# Nanobody design against a recombinase zinc beta ribbon domain-containing protein

Target, a metagenomic recombinase zinc beta ribbon domain-containing protein: MKRATANQYLSKYILLRDSFPSDRDVVVCCTCGRLVSRFSNKSHAGHFIPKGMGGSSGVYYDERNCHAQGFSCNITLEGNRTEYWPFMEKKYGREVIEELRRKHRLPRRHSITEYGIMYREKYKELLKEFGLKR

Starting nanobody (numbered sequentially, not by an antibody scheme): EVQLVESGGGLVQPGGSLRLSCAASGGTSSTYATGWFRQAPGKEREFVAAIDWIDRNTAYADSVKGRFTISADNSKNTAYLQMNSLKPEDTAVYYCAKVWTAYSYDWGQGTLVTVSS

Here is the predicted structure of the unmutated complex.
């Protein structure tokens, strides 16, 4: 499976996971609170700890490291780190953040194909849970 | 910490209208959306509507689309829920919330809306 295809499945899963209750077509940007269509090209799965130097990271496909963001926060503000940190602390607490930092320095545990299949299946399961077709 | 105060609830006949207000005070920097939720007796709290403060994008539950309108006034730090064509099934305690994400809410105390003949 190509990296772009695996990343697309990750993004589909994260955006659906982070969709607004009772209106699963809408996500909330975790760093600014903007409402964005889950199907828009301006909604992204934004990484808390971005891809490191050398192109490998133990947390790139860790779902705790990925949350819905709008284009402005993810691209223009390069993840909007100032607001992402308080969000992560409120949602997960300091211990999980430190675990992600340690894991970030390690290689991925699985291949790109394994992660792509995993997130494809997670996305399908979540659609069923929410009673959605897409 | 941000405090939320709802107002505008009351008794209204079917087909009537009410406007709920959610005034925010206190706290510091606030990156969030504002939402309205409701809880009828014996039911779980359900989403009604949400609006962001930046682009004014909105979301509505299917059960209220076309009847309810959410808006916001930045100068007053207040969000509004205009409820038209009210039905008995709209009877609930209505809560406003600061929505940090789809999972993280800071709730107001609620205002009762009763739709009854």
């Amino acid at each position: 499976m190509k990296r772009a295809t695996a990343n697309q499945y990750l993004s589909k899963y994260i955006l659906l996971r982070d969709s607004f209750p009772s209106d699963r077509d809408v996500v909330v940007c975790c760093t600014c609170g903007r409402l964005v269509s889950r199907f828009s090209n301006k909604s992204h799965a934004g990484h808390f700890i971005p891809k490191g130097m050398g192109g490998s990271s133990g947390v790139y496909y860790d779902e705790r490291n990925c949350h819905a963001q709008g284009f402005s926060c993810n691209i223009t503000l390069e993840g909007n780190r100032t607001e992402y940190w308080p969000f992560m602390e409120k949602k997960y607490g300091r211990e999980v953040i430190e675990e992600l930092r340690r894991k970030h320095r390690l290689p991925r545990r699985h291949s790109i194909t394994e992660y792509g299949i995993m997130y494809r299946e997670k996305y399908k399961e979540l659609l069923k849970e929410f009673g959605l077709k897409r | 910490e941000v405090q939320l105060v709802e107002s505008g609830g009351g008794l209204v006949q079917p087909g009537g209208s009410l406007r709920l207000s959610c005034a925010a005070s206190g706290g510091t920097s606030s990156t969030y959306a504002t939402g309205w939720f409701r809880q009828a007796p014996g039911k779980e709290r359900e989403f009604v509507a949400a609006i962001d403060w930046i682009d004014r994008n909105t979301a509505y539950a299917d059960s209220v689309k076309g009847r309810f309108t959410i808006s916001a006034d930045n100068s007053k730090n207040t969000a509004y829920l205009q409820m038209n064509s009210l039905k008995p099934e709209d009877t609930a305690v209505y809560y406003c919330a600061k929505v940090w994400t789809a999972y993280s809410y800071d709730w107001g105390q609620g205002t009762l809306v009763t739709v009854s003949s």

All structures and binding outcomes here were computed, not measured.

## Binder contacts around target R34 and F20

Predicted binding with T31->Y + D52->H worsened sharply from the starting design, and the mutant could not be placed reliably on the target. Binder T31, in CDR1, had rested against target E83. D52, in CDR2, had lain against target R34 and hydrogen-bonded to the backbone of L35. Histidine is bulkier and lacks the negative charge that suits a neighboring arginine, a plausible cause, though the large tyrosine could also have been responsible.

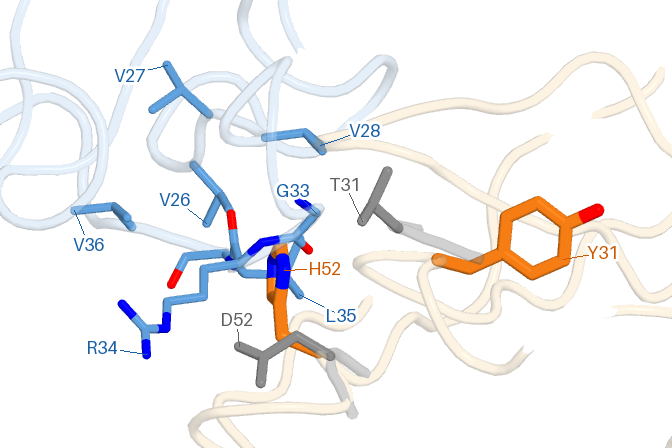
T31->Y + D52->H laid onto the earlier pose near target V28, R34 and L35, with old side chains gray, new ones orange and target residues blue. Dashes in these pictures mark polar contacts in a single prediction; the text counts only contacts that most of the models share.

Engineered into the running best, still the starting design, Y32->L + V99->E greatly loosened predicted binding. Binder Y32 in CDR1 had only grazed target C32 and G33, while V99 in CDR3 sat against target F20. No dependable complex emerged. A carboxylate against a phenyl ring would give up water without gaining a partner, which makes E99 the likelier culprit.

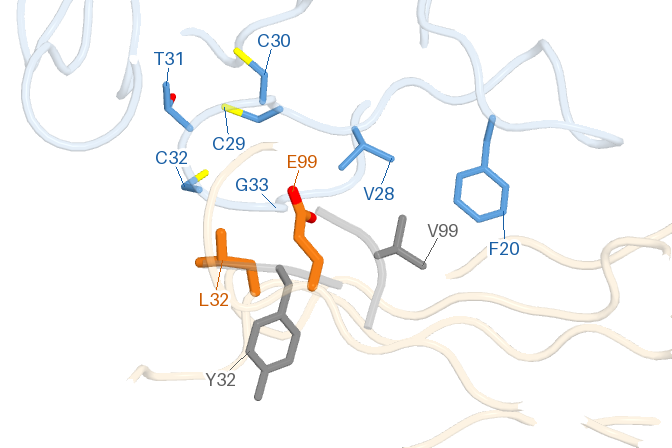
Y32->L + V99->E laid onto the earlier pose, near target F20, V28, C32 and G33.

## CDR3 and the helix carrying target F87, K90 and K91

S104->L in the binder gave what was likely a far better binder than the running best. The serine, in CDR3, had hardly reached target K90. Leucine settled against F87, K90 and K91, and binder W100 gained contact with F87 too. Lysines are charged at the tip but have long hydrocarbon stems, so with F87 they probably offered a greasy patch that serine was too small and polar to cover. This mutant became the running best.

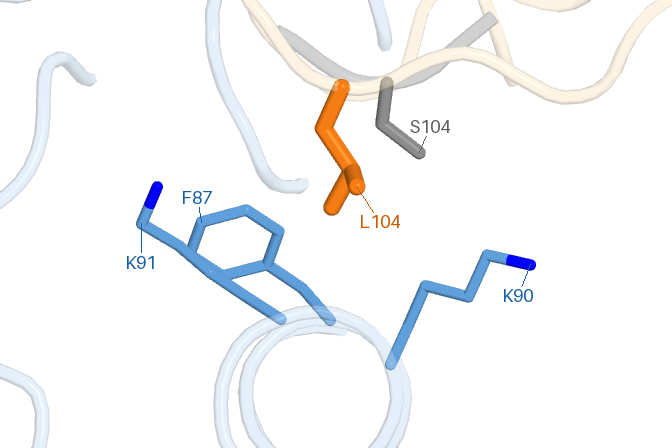
S104->L beside target F87, K90 and K91.

The binder with L104->F was predicted to underperform the running best by a wide margin. Where leucine had nestled against the target helix, phenylalanine held no consistent contact. Binder A59 and Y60 also let go of target D23, and new contacts from binder T31 and F47 did not compensate. Hydrophobicity alone was evidently insufficient: the site seemed to suit a compact, branched side chain better than a rigid ring.

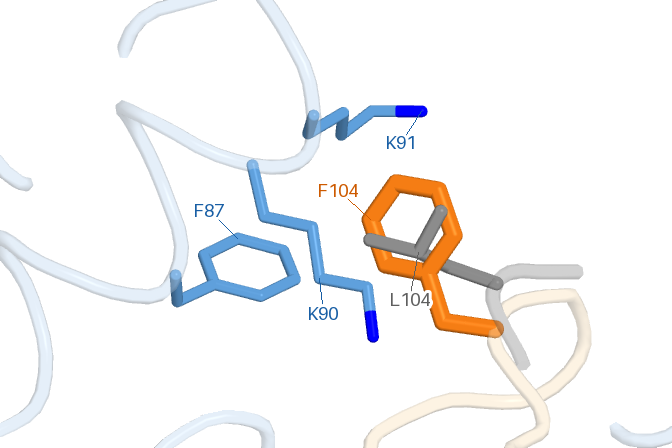
L104->F with target F87, K90 and K91.

Modelled binding with D52->T + Y103->Q fell steeply, leaving the binder's position uncertain. Threonine removed the charge beside target R34 and may have broken the hydrogen bond to the L35 backbone. Binder Y103, in CDR3, only brushed target R17 in the running best. Both replacements of D52 had now fared badly, suggesting that aspartate mattered, although neither was tested alone.

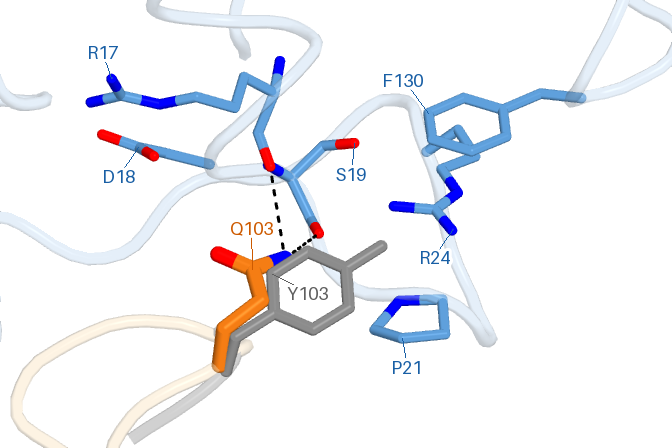
Y103->Q near target R17, D18, P21 and R24.

Introduced into the running best, D106->Y was predicted to loosen binding severely. This CDR3 aspartate had formed a salt bridge with target K90, and without it no convincing complex was found. Tyrosine cannot balance a lysine's charge. The single swap suggested that K90 was best met by an acid at its tip as well as by hydrophobic groups along its stem.

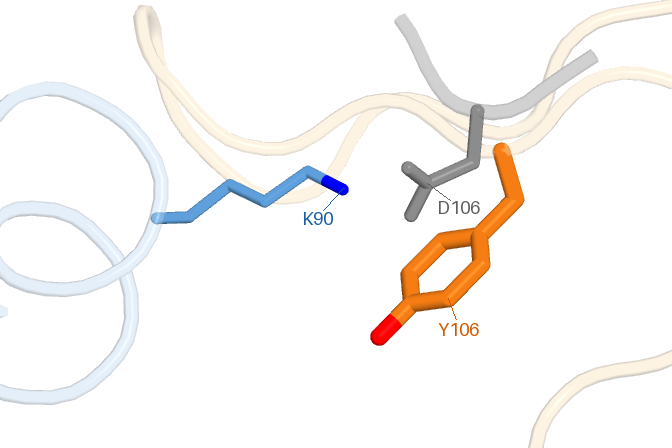
D106->Y laid onto the earlier pose, beside target K90.

W100->Q + Y103->W in the binder likely made a much poorer binder than the running best, with no settled arrangement on the target. Binder W100 had covered target F87 and K90, whereas Y103 was peripheral. Glutamine has little of tryptophan's broad nonpolar face, so the helix may have lost an important partner. The larger ring at 103 could also have interfered.

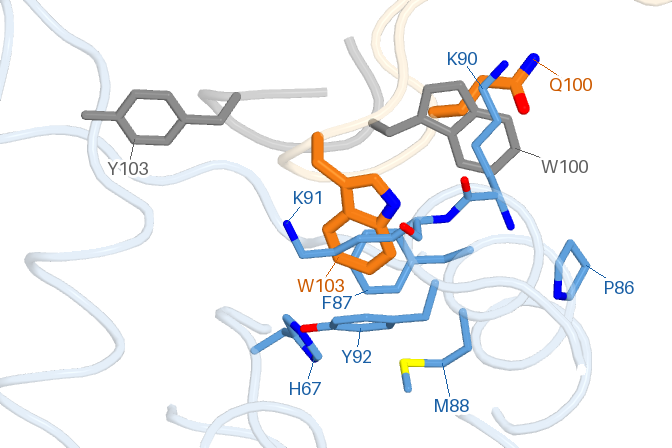
W100->Q + Y103->W laid onto the earlier pose, near target P86, F87, K90 and K91.

The binder with I51->L + Y103->F was computed to underperform the running best. At CDR2 position 51, either residue merely skimmed target L35. Phenylalanine at 103, lacking tyrosine's hydroxyl, traded slight contact with target R17 for closer contact with D18 and K91. Binder F47 reached target S22, but binder N57 eased off L35, and A59 and Y60 lost D23. These mixed changes did not clearly explain the decline.

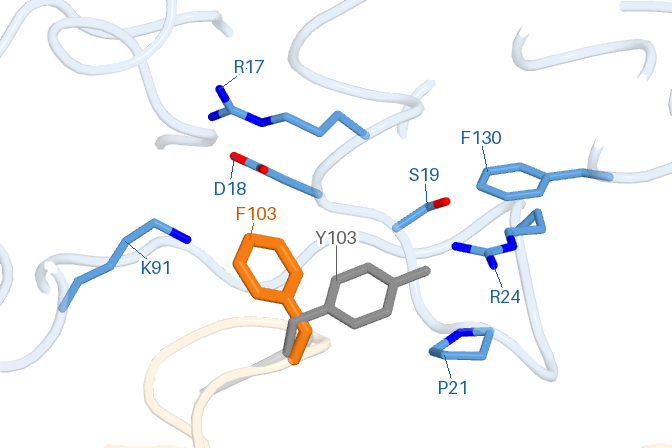
Y103->F among target R17, D18, R24 and K91.

## CDR2 and CDR3 across the target's strands, loops and helix

Predicted binding with N57->R + Y105->L dropped heavily, and the complex could not be modelled with confidence. Binder N57 in CDR2 had touched target L35 and hydrogen-bonded to its backbone, while Y105 in CDR3 lay at the fringe of target F20 and P21. A short amide suits an exposed strand edge. Arginine may have overshot it and brought positive charge near target R34, though the two swaps were not separated.

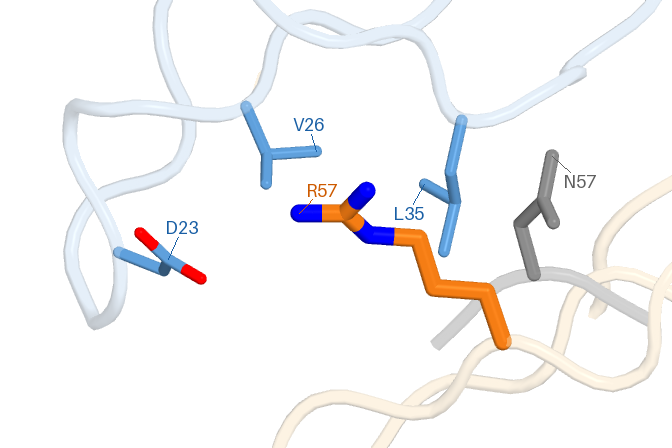
N57->R near target D23, V26 and L35.

Built into the running best, W100->E drastically weakened predicted binding. The tryptophan's contacts with target F87 and K90 gave way to an unresolved binding mode. Glutamate might in principle pair with a lysine, but it cannot cover a phenyl ring as tryptophan does. Here position 100 was changed alone, and together with the earlier glutamine the result pointed to a need for a large nonpolar surface.

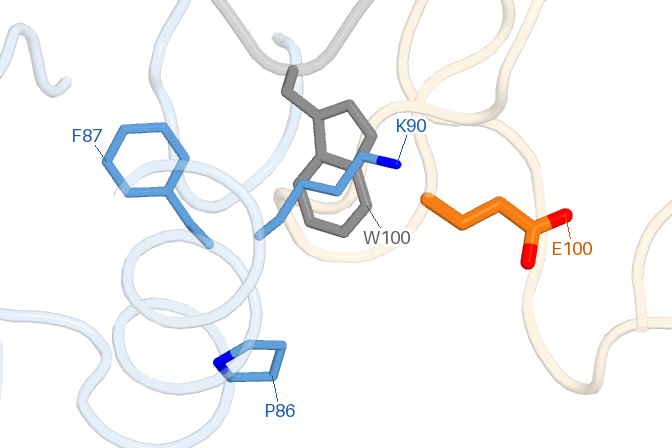
W100->E laid onto the earlier pose, beside target P86, F87 and K90.

A50->V + A102->W in the binder yielded a likely poorer binder than the running best. Both alanines, in CDR2 and CDR3 respectively, had touched target F20, and A102 also met S19. The tryptophan spread across target S19, F20, P21, V28 and L35 and hydrogen-bonded to the D18 backbone. However, V50 left F20 and only glanced off L35, while binder A59 and Y60 lost their contacts around target D23 and V26. The added bulk may have nudged the binder aside, so a richer local interface did not mean a better design.

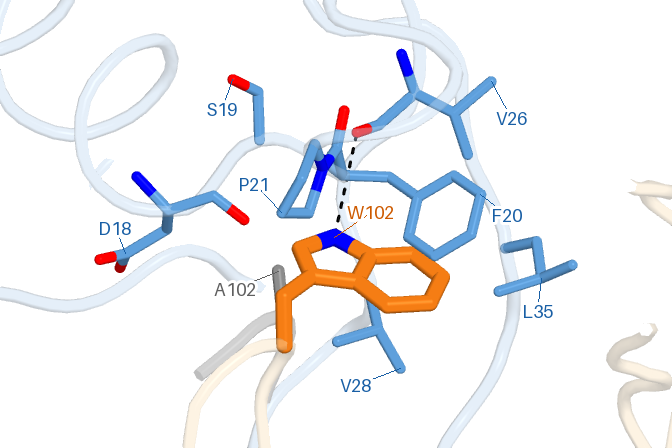
A102->W among target D18, S19, F20, P21, V28 and L35.

The binder with I54->E was predicted to fall far short of the running best, and it found no well-defined position. The CDR2 isoleucine had lain against target C32 and R34. An acid near arginine looks attractive, but binder D52 and D55 already supplied negative charge there. Another probably crowded like charges together while removing nonpolar cover from the cysteine and the arginine's stem.

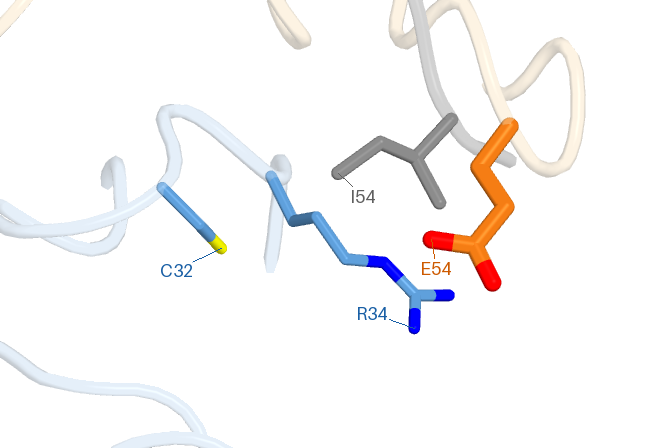
I54->E beside target C32 and R34.

Computed binding with A50->F + I54->V worsened greatly, with no trustworthy placement. Binder A50 had fitted against target F20, where a second ring may have had no room. Valine kept position 54 hydrophobic but shortened its reach toward target C32 and R34. Either swap could have been responsible, although both mutants that enlarged position 50 lost ground.

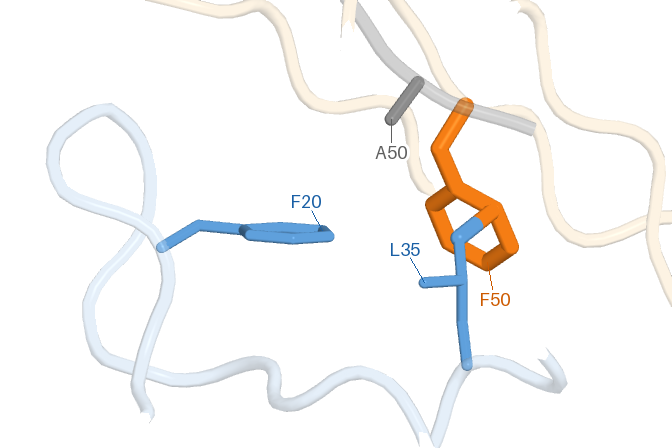
A50->F near target F20 and L35.

Added to the running best, L104->Q + Y105->W was expected to loosen binding substantially. Glutamine put a polar amide where leucine had covered target F87 and the stems of K90 and K91, and tryptophan enlarged a residue on the margin of target F20. The resulting complex was too uncertain to interpret. The loss fitted a preference for leucine at 104, without clearing the tryptophan.

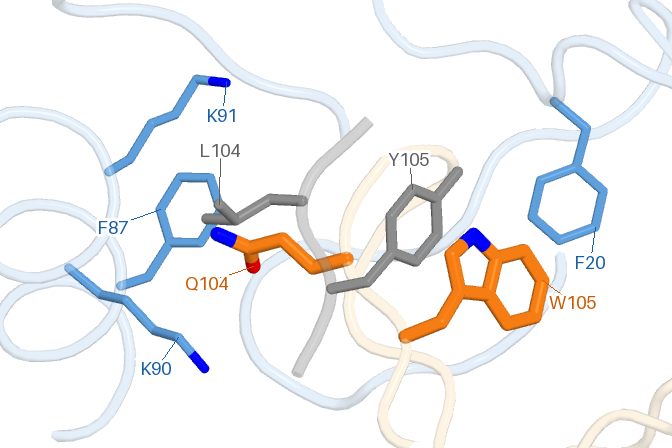
L104->Q + Y105->W near target F20, F87, K90 and K91.

A102->G in the binder produced what was likely a far poorer binder than the running best. Only a methyl group was removed, the one facing target S19 and F20, yet the binder no longer docked reliably. That methyl may have filled a snug space, and glycine may also have made CDR3 too flexible to hold its shape.

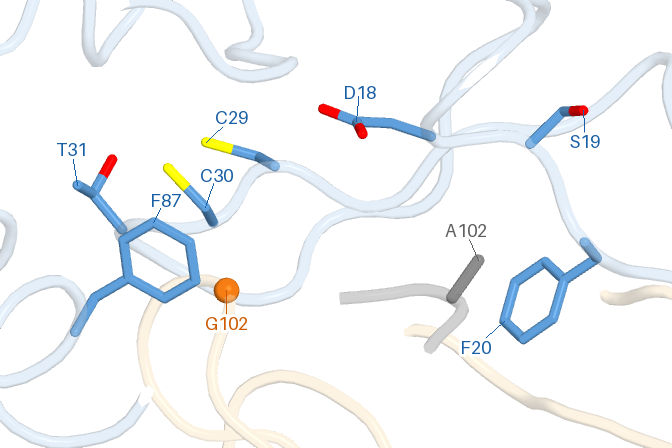
A102->G laid onto the earlier pose, near target D18, S19, F20 and F87.

The binder with T31->N + T101->S was predicted to outbind the running best. Binder T31 had been only loosely near target C32 and G33, and asparagine came to rest on C32. In CDR3, serine kept threonine's contact with target F87 despite being smaller. Binder D55 gained contact with target R34, and F47 with S22, perhaps reflecting a subtle reseating. Neither swap could be credited alone, and both were carried forward. Binder A59 and Y60 lost target D23 here too, so that loss alone was unlikely to explain the earlier setbacks.

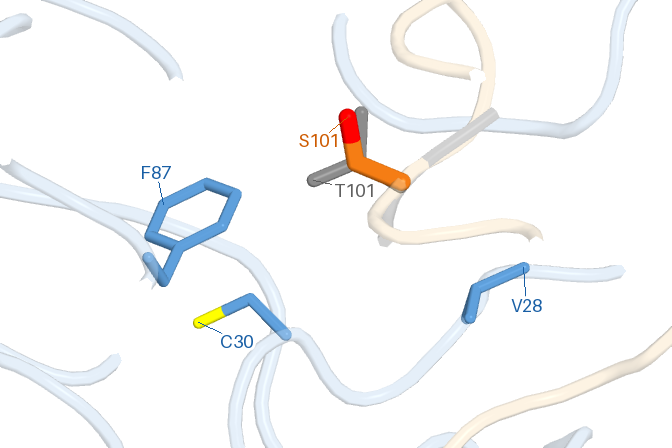
T101->S near target V28, C30 and F87.

## What the target wants from a binder

The best design overall carried T31->N + T101->S + S104->L. It was predicted to bind far better than the start, with moderate confidence in its modelled interface.

Final nanobody: EVQLVESGGGLVQPGGSLRLSCAASGGTSSNYATGWFRQAPGKEREFVAAIDWIDRNTAYADSVKGRFTISADNSKNTAYLQMNSLKPEDTAVYYCAKVWSAYLYDWGQGTLVTVSS

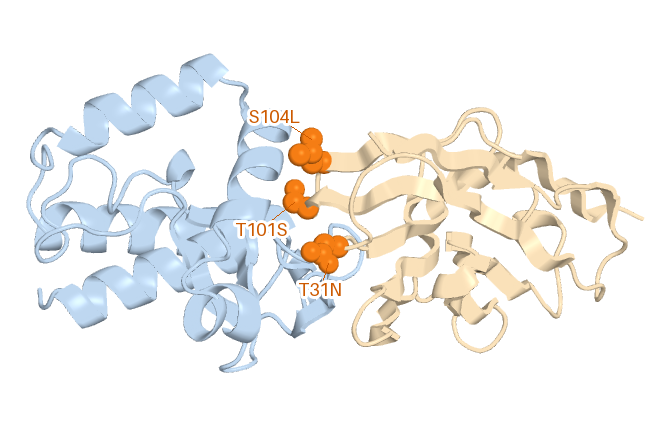
The whole final complex, with the target pale blue, the binder pale orange and side chains that differ from the start as orange spheres.

At the target helix bearing F87, K90 and K91, the predictions favored a broad aromatic at binder position 100, leucine at 104 and an acid at 106 to pair with K90. Leucine gave the clearest gain, and serine sufficed at 101.

Around target F20, they favored small nonpolar side chains: V99, A102 and probably A50. Along target C32, R34 and L35, the preferred design used I54 for nonpolar cover, D55 for a salt bridge, and the short polar D52 and N57 for hydrogen bonds to the target backbone, with N31 against C32. Support for positions 31, 50, 52, 57, 99 and 101 came only from paired swaps, and D55 was never varied.

The predictions argued against acids at hydrophobic contacts, even beside lysine or arginine, and against phenylalanine at 104, glycine at 102 and loss of the acid at 106. Extra bulk around target F20 also appeared unhelpful, even when it added contacts.